Student: The target is a DNA polymerase beta-like N-terminal domain-containing protein from Sphingobacteriaceae.

Target sequence: MENKLISRTLRLLSQLLELHEENPFKIKSIAAAAFTIDKLPFKLADKAGELESVPGIGKSIASKVAELLQNGTLAEMQELLAATPEGIVEMLGIKGLGPKKIAIIWHELGIENVGELYYACNENRLIEAKGFGLKTQEEIKKINVRKKLYCSSNKRSILQNGLSMPSNKGRTR

Starting minibinder: QKKKKELEEVKEYFEDYQNAYEVLIKQLEKEDDEESREYLKIFKETYKKFEKRFYKYLESARQ

Predicted structure:
């Protein structure tokens, strides 16, 4: 397993934890580890038996990396995916929408998919939430329209089946 | 106590963050370009803020 794949997996875990409003120290630690692992000058998988001795890899991160290398996924990540509406996970792919804003959209506004988000923007409901203004709401409306044009089967296949899946079949432009 | 276990988890996560930060800073210092200098500034400022949050959390957990 290459460092870039380990990093991407930990980054997704950090984003899911943030969507579920988990411990900020945990979220930050995992995000920092993901960035550090991507910059290591050696393949982390080659040190699977001694992860805690690797500079930049602490006890909690070492445990997660070991599970990922052994099983190809993380049980915690799969549980968070199962507990997250598919439409909310889809929003992670929208440029300009971070997990913190998506968590507000989900938990405070009760919005669970891109269609609902679009209608909420049309009803000016987003400007009532902290961190959302008229400019931000209009930008989200533009992004939502663009997002509806993308085939969602690629993202669903990746999120449901782990990290590799062919996705070119059945697409039409 | 439940508070004691949560406190130890937070300490462990902060230690993991410190470990990752130290490696990242050393790597960015080697790269010596303008982008790396900007990231260094951001990460050092972020670390200081998060360290302050951590010690405040420790104080509130002690009451």
């Amino acid at each position: 397993m290459e460092n870039k794949l380990i990093s991407r997996t930990l980054r997704l875990l950090s984003q899911l934890l943030e969507l579920h409003e988990e411990n900020p120290f945990k979220i930050k630690s995992i995000a920092a580890a993901a960035f550090t692992i991507d910059k290591l000058p050696f393949k982390l998988a080659d040190k699977a038996g001694e992860l805690e001795s690797v500079p930049g890899i602490g006890k909690s991160i070492a445990s997660k990396v070991a599970e990922l290398l052994q099983n190809g996924t993380l049980a915690e990540m799969q549980e968070l995916l199962a507990a997250t509406p598919e439409g909310i996970v889809e929003m992670l792919g929208i440029k300009g929408l971070g997990p913190k804003k998506i968590a507000i959209i989900w938990h405070e506004l009760g919005i669970e998919n891109v269609g609902e988000l679009y209608y909420a923007c049309n009803e000016n409901r987003l400007i009532e939430a902290k961190g959302f203004g008229l400019k931000t709401q209009e930008e989200i409306k533009k992004i939502n329209v663009r997002k509806k044009l993308y085939c969602s089967s690629n993202k669903r296949s990746i999120l449901q089946n782990g990290l590799s899946m062919p996705s070119n079949k059945g697409r039409t432009r | 106590q439940k508070k004691k276990k949560e406190l130890e988890e937070v300490k462990e996560y902060f230690e993991d963050y410190q470990n990752a930060y130290e490696v990242l800073i050393k790597q960015l210092e080697k790269e010596d370009d303008e982008e790396s200098r900007e990231y260094l500034k951001i990460f050092k400022e972020t670390y200081k803020k998060f360290e302050k949050r951590f010690y405040k959390y420790l104080e509130s957990a002690r009451q």

How does the binder sit?

Tutor: The structures and binding effects here all come from computation, not experiment. Binder helix 1 runs across the target, with Asp16 hydrogen-bonding to the backbone of target Lys59, Ser60 and Ile61. On helix 2, Phe50, Phe54 and Tyr57 gather around target Phe25.

Student: Besides Asp16's backbone bonds, Tyr17 touches target Lys28, Ser29 and Ala32, and Asn19 touches target Gly56. Is binding diminished in the D16L, Y17R, N19H variant?

Tutor: Yes, predicted binding is greatly diminished, and no reliable pose emerges. Leucine cannot make aspartate's hydrogen bonds, a plausible cause, though the edits aren't separated.

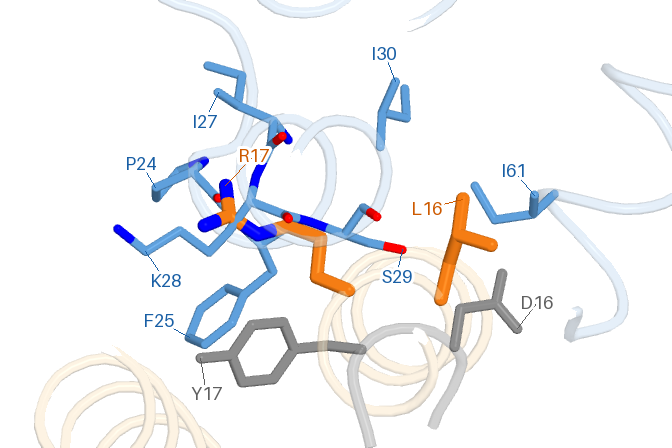
D16L and Y17R overlaid on the earlier pose near target Lys28, Ser29 and Ile61, with old side chains gray, new ones orange and target residues blue. Dashes in these pictures mark polar contacts in a single prediction; the text goes by what most predictions agree on, which may be fewer bonds.

Student: Binder Phe43 rests on target Phe35. If we introduced F43L, with D16E at the backbone contact, should we expect improvement?

Tutor: No, expect no meaningful change. Glu16 bonds to target Ser29, Lys59 and Ser60 but loses Ile61, while Leu43 has no lasting contact. Keeping the carboxylate may suffice here.

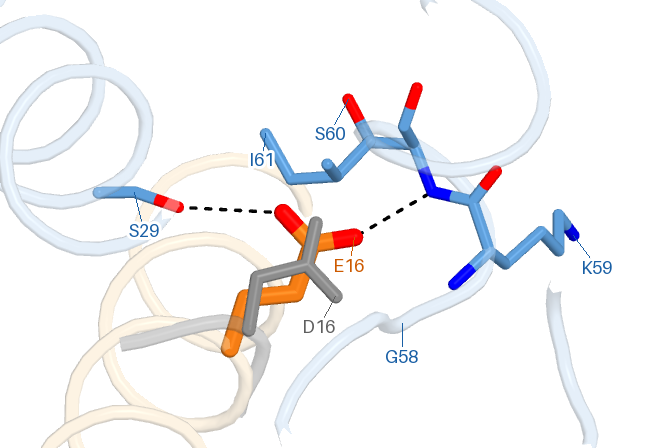
D16E beside target Ser29 and Gly58 through Ile61.

Student: Binder Asn19 meets target Gly56, and Leu24 meets target Phe35 and Lys39. Does binding rise after N19A and L24K?

Tutor: Yes, predicted binding rises sharply, and this becomes the template, the design that carries further edits. Ala19 keeps target Gly56, Lys24 keeps target Phe35, and Tyr13 gains a hydrogen bond to target Lys64. Helix 1 may settle better, but neither edit alone can be credited.

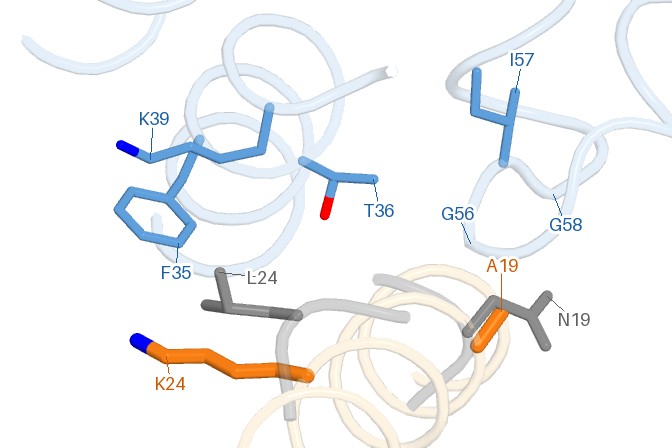
L24K and N19A near target Phe35, Lys39 and Gly56.

Student: Tyr13 now lies among target Lys26, Ser29, Ile30, Ser60 and Lys64. Tyr17 still reaches target Ala32, while Phe43 has no steady partner. Do Y13W, Y17F and F43K help or hurt?

Tutor: They hurt predicted binding badly. Trp13 adds target Phe25 and Ile61 but loses the Lys64 bond, Phe17 leaves target Ala32, and Lys43 stays unengaged. Losing the tyrosine hydroxyls may contribute.

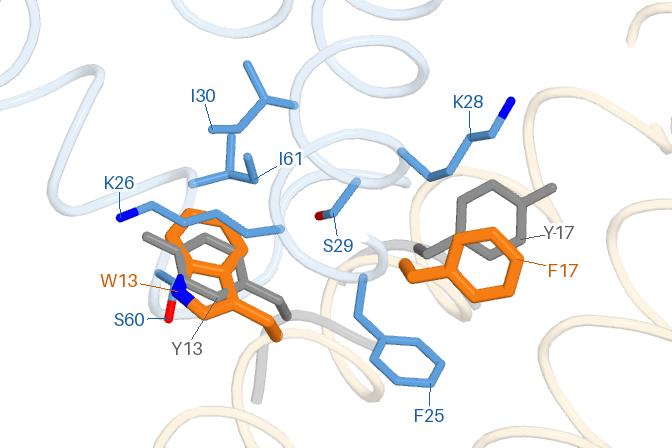
Y13W and Y17F around target Phe25, Ser29 and Ile61.

Student: Phe50 and Phe54 both touch target Phe25, and Phe50 also meets target Lys28. How does binding shift, if at all, with F50W and F54Y?

Tutor: It shifts upward in the prediction, and both edits join the template. The old contacts persist, and Trp50 adds target Pro24, suggesting that the larger ring covers this patch better.

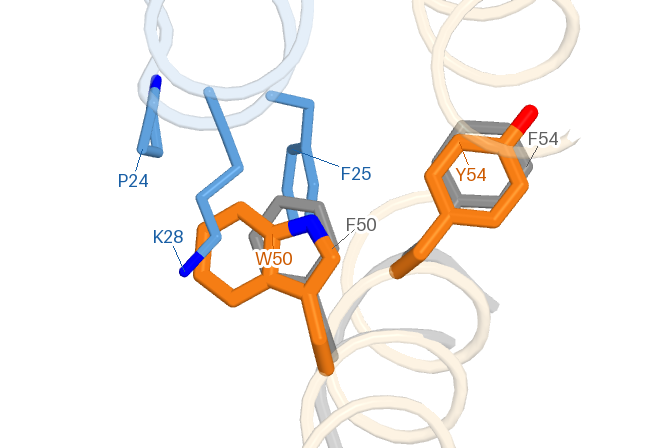
F50W and F54Y beside target Pro24, Phe25 and Lys28.

Student: Trp50 covers that patch, Tyr13 bonds to target Lys64, and Phe43 remains unengaged. Tell me whether Y13W, F43K and W50L affect binding.

Tutor: They seem to: modelled binding weakens greatly. Leu50 loses target Pro24 and Trp13 loses the bond to target Lys64, although Lys43 bonds to target Thr172's backbone. Reduced aromatic cover is one possible cause.

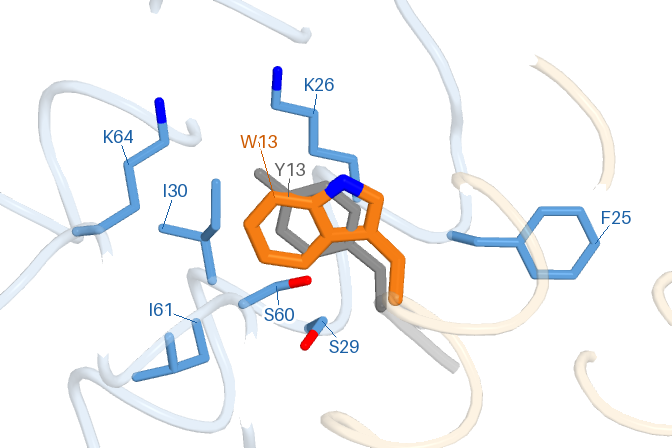
Y13W among target Phe25, Ile30, Ile61 and Lys64.

Student: Tyr57 touches target Phe25 and now hydrogen-bonds to target Asn23, while Asp16 holds its backbone site. Is binding diminished with D16E and Y57L?

Tutor: Yes, severely, by prediction. Glu16 keeps the backbone bonds, but Leu57 loses target Asn23 and only grazes Phe25. Since an earlier variant tolerates D16E, suspicion leans toward the lost ring.

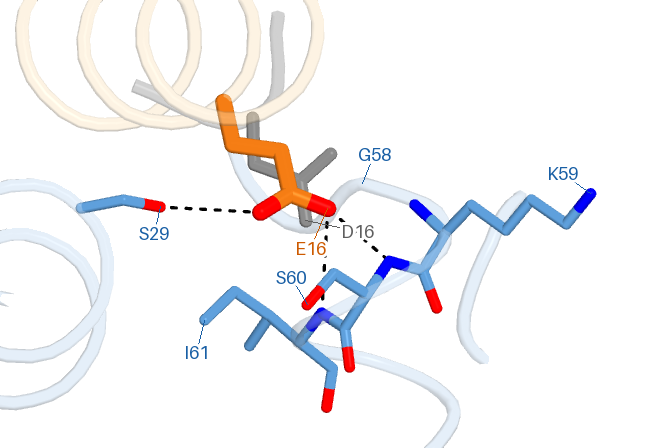
D16E with target Ser29, Lys59, Ser60 and Ile61.

Student: Ala20 just brushes target Ala32, Thr36 and Gly56. If we introduced A20F, with Y57Q replacing that same tyrosine, should we expect improvement?

Tutor: No, expect a steep decline. Phe20 presses against target Ala32, while Gln57 loses the bond to target Asn23 and scarcely reaches Phe25. Crowding and lost aromatic contact could both matter.

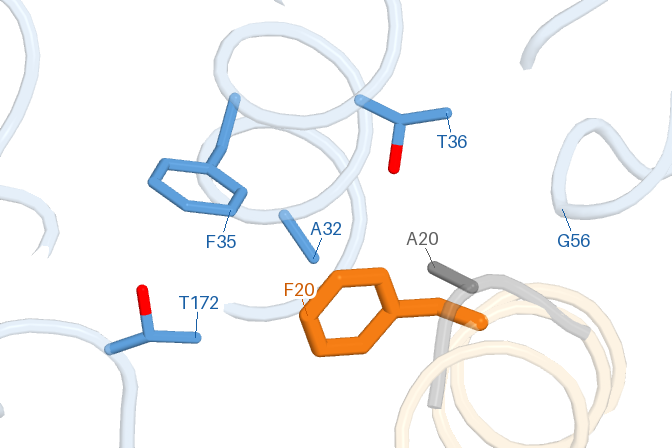
A20F near target Ala32, Thr36 and Gly56.

Student: Glu6 skims target Asn23, Tyr57 bonds to it, and Asp16 holds the target backbone. Does binding rise after E6D, D16M and Y57W?

Tutor: No, computed binding falls steeply, with no dependable pose. This again fits a need for a carboxylate at binder position 16, without isolating it.

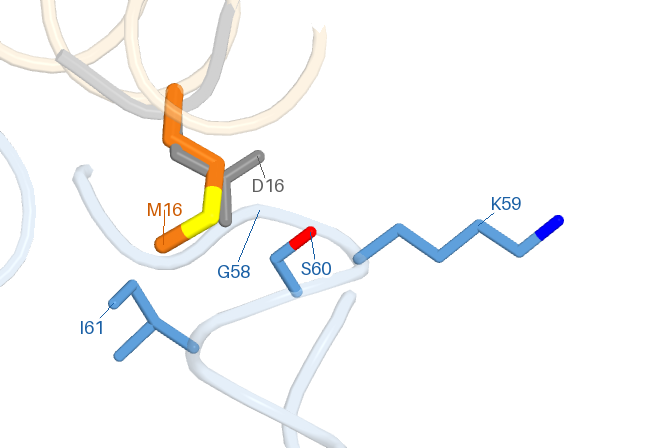
D16M overlaid on the earlier pose beside target Gly58 through Ile61.

Student: Tyr13 bonds to target Lys64, Lys24 touches target Phe35, and Arg53 touches target Phe25. Do Y13W, K24G and R53E help or hurt?

Tutor: They help predicted binding, and all enter the template. The pose shifts: Trp13 spans target Phe25, Ile30 and Ile61, while Gly24 and Glu53 make only glancing contact. Ala20's backbone and Val23 regain target Thr36. Perhaps the new seating suits tryptophan, which also appears in losing variants.

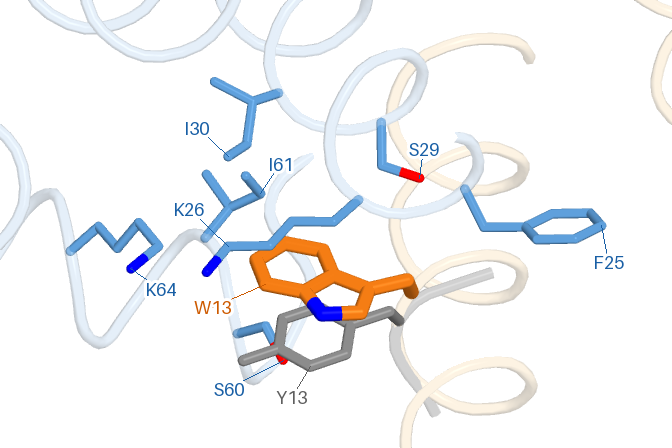
Y13W, with the old binder overlaid on the new pose, near target Phe25, Ile30 and Ile61.

Student: Tyr17 contacts target Lys28, Ser29 and Ala32, and Phe43 now meets target Ala32 and Phe35. How does binding shift with Y17F and F43K?

Tutor: It is predicted to shift downward. Phe17 keeps its partners and adds a backbone hydrogen bond with target Ser29, while Lys43 retains only target Phe35. The missing hydroxyl or reduced nonpolar cover may be responsible.

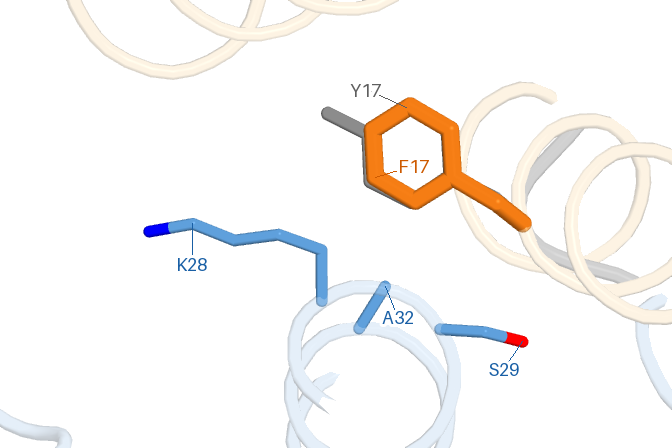
Y17F beside target Lys28, Ser29 and Ala32.

Student: Val23 touches target Thr36, Pro55 and Gly56, Glu38 has no steady partner, and Tyr17 sits as before. Tell me whether Y17F, V23Q and E38K affect binding.

Tutor: They seem to: predicted binding weakens sharply. Phe17 loses target Ala32, Gln23 loses target Thr36, and Lys38 stays unengaged. Ala20's bond to target Thr36 also goes, suggesting a looser helix 1 fit.

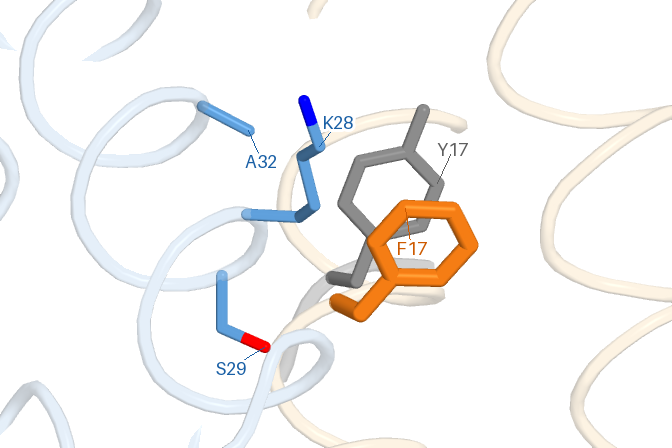
Y17F with target Lys28, Ser29 and Ala32.

Student: Binder Gln27 touches target Lys39, and binder Tyr39 touches target Phe35. Is binding diminished with Q27L and Y39Q?

Tutor: No, predicted binding is about the same, and the template stays. Leu27 adds target Leu40, while Gln39 only brushes target Phe35 and Lys39. Gain and loss may cancel.

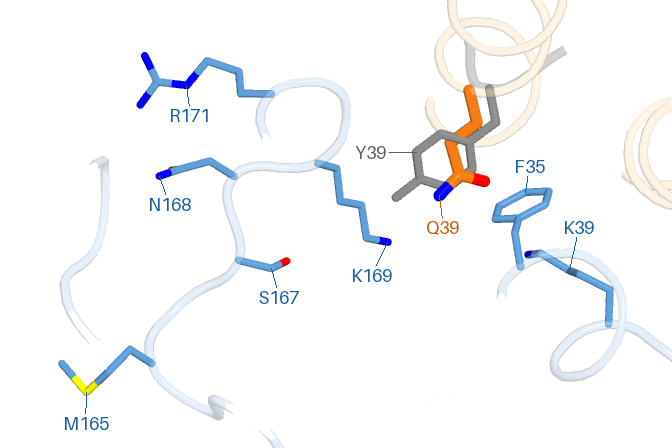
Y39Q near target Phe35, Lys39 and Asn168.

Student: Binder Glu35 lacks a steady contact, and Tyr57 rests on target Phe25. Should we expect improvement from E35D and Y57H?

Tutor: No, expect a decline. His57 still meets target Phe25 and Asp35 stays unengaged, so the contacts don't explain it.

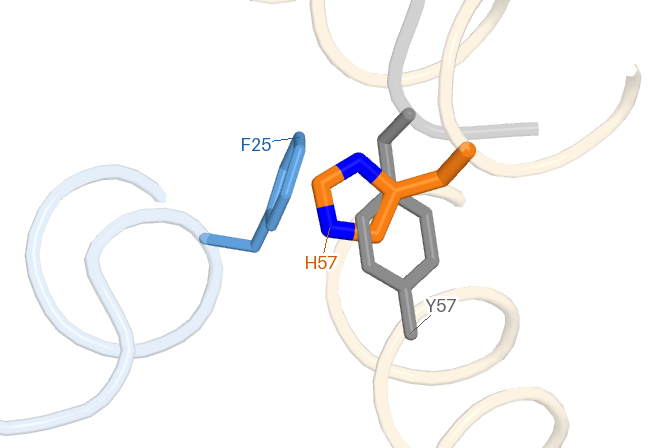
Y57H beside target Phe25.

Student: Binder Ser36 has no lasting contact, while Tyr17 and Val23 reach target Ala32 and Thr36 respectively. Does binding rise after Y17F, V23Q and S36A?

Tutor: No, modelled binding falls a long way. Both those contacts vanish, as does Asp16's bond to target Lys59, and Ala36 finds no partner. Again, helix 1 may sit less snugly.

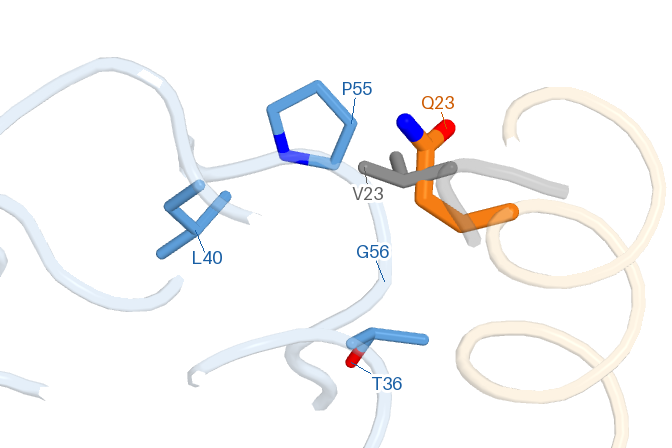
V23Q near target Thr36, Pro55 and Gly56.

Student: Take those same Tyr17 and Val23 sites, plus Phe43 on target Ala32 and Phe35. Do Y17F, V23Q and F43K help or hurt?

Tutor: They hurt predicted binding. Phe17 and Gln23 keep their partners, but Lys43 loses target Ala32. The decline resembles that of Y17F with F43K, so glutamine may add little harm here.

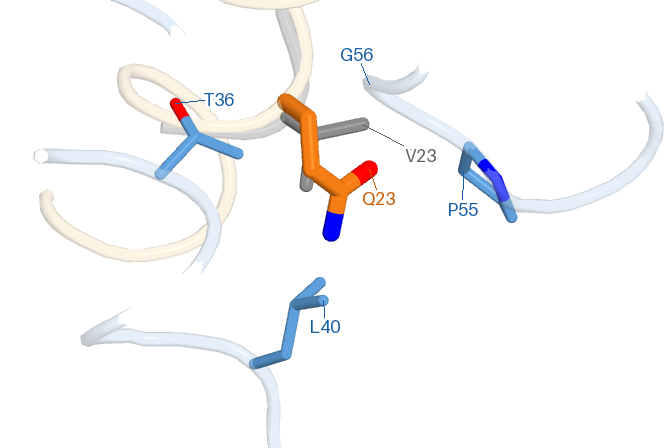
V23Q with target Thr36, Leu40, Pro55 and Gly56.

Student: Binder Leu28 lies against target Phe35, and Glu38 has no steady partner. How does binding shift with L28K and E38M?

Tutor: It shifts far downward in the prediction. Met38 stays unengaged, while binder Lys28 keeps target Phe35 but approaches target Lys39, so like charges probably repel.

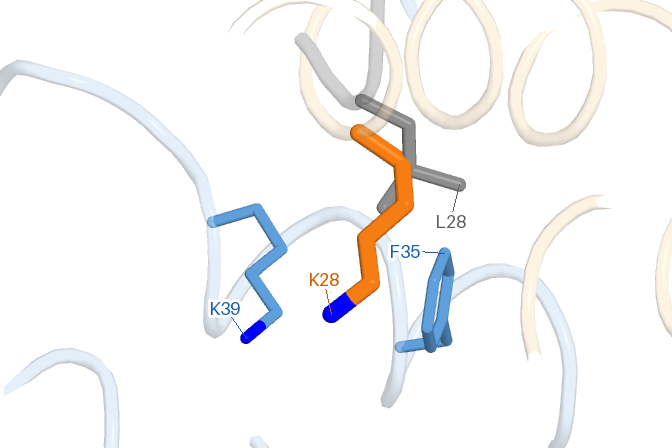
L28K beside target Phe35 and Lys39.

Student: Which design is best overall?

Tutor: The template carrying Y13W, N19A, L24G, F50W, R53E and F54Y. Its predicted binding is far better than the start's, with a confidently modelled interface.

Final sequence: QKKKKELEEVKEWFEDYQAAYEVGIKQLEKEDDEESREYLKIFKETYKKWEKEYYKYLESARQ

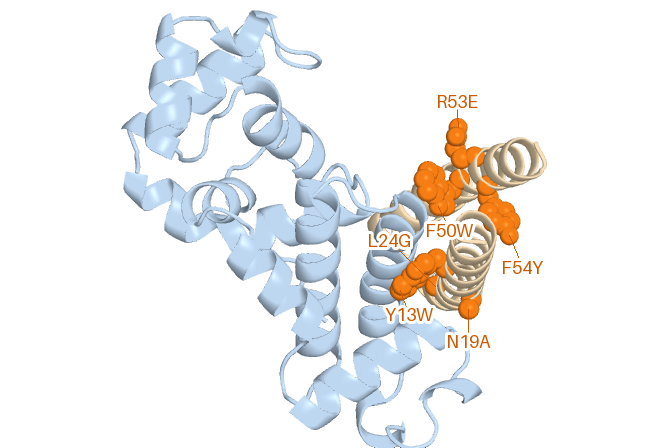
The final complex, with the target pale blue, the binder pale orange and side chains that differ from the start as orange spheres.

Student: What does this target want from a binder?

Tutor: Because the edits come in groups, individual preferences are inferences. On helix 1, the predictions favor a carboxylate at 16 facing the backbone of target Lys59 through Ile61, tyrosine at 17, and an aromatic at 13, with tryptophan succeeding only alongside Gly24 and Glu53. They favor compact side chains at 19, 20 and 23, near target Thr36 and Gly56.

Elsewhere, they favor large aromatics at binder positions 50, 54 and 57 around target Phe25, and nonpolar residues at 28 and 43 against target Phe35. They disfavor a nonpolar residue at 16, bulk at 20, smaller replacements for Trp50 or Tyr57, and lysine at binder position 28 beside target Lys39.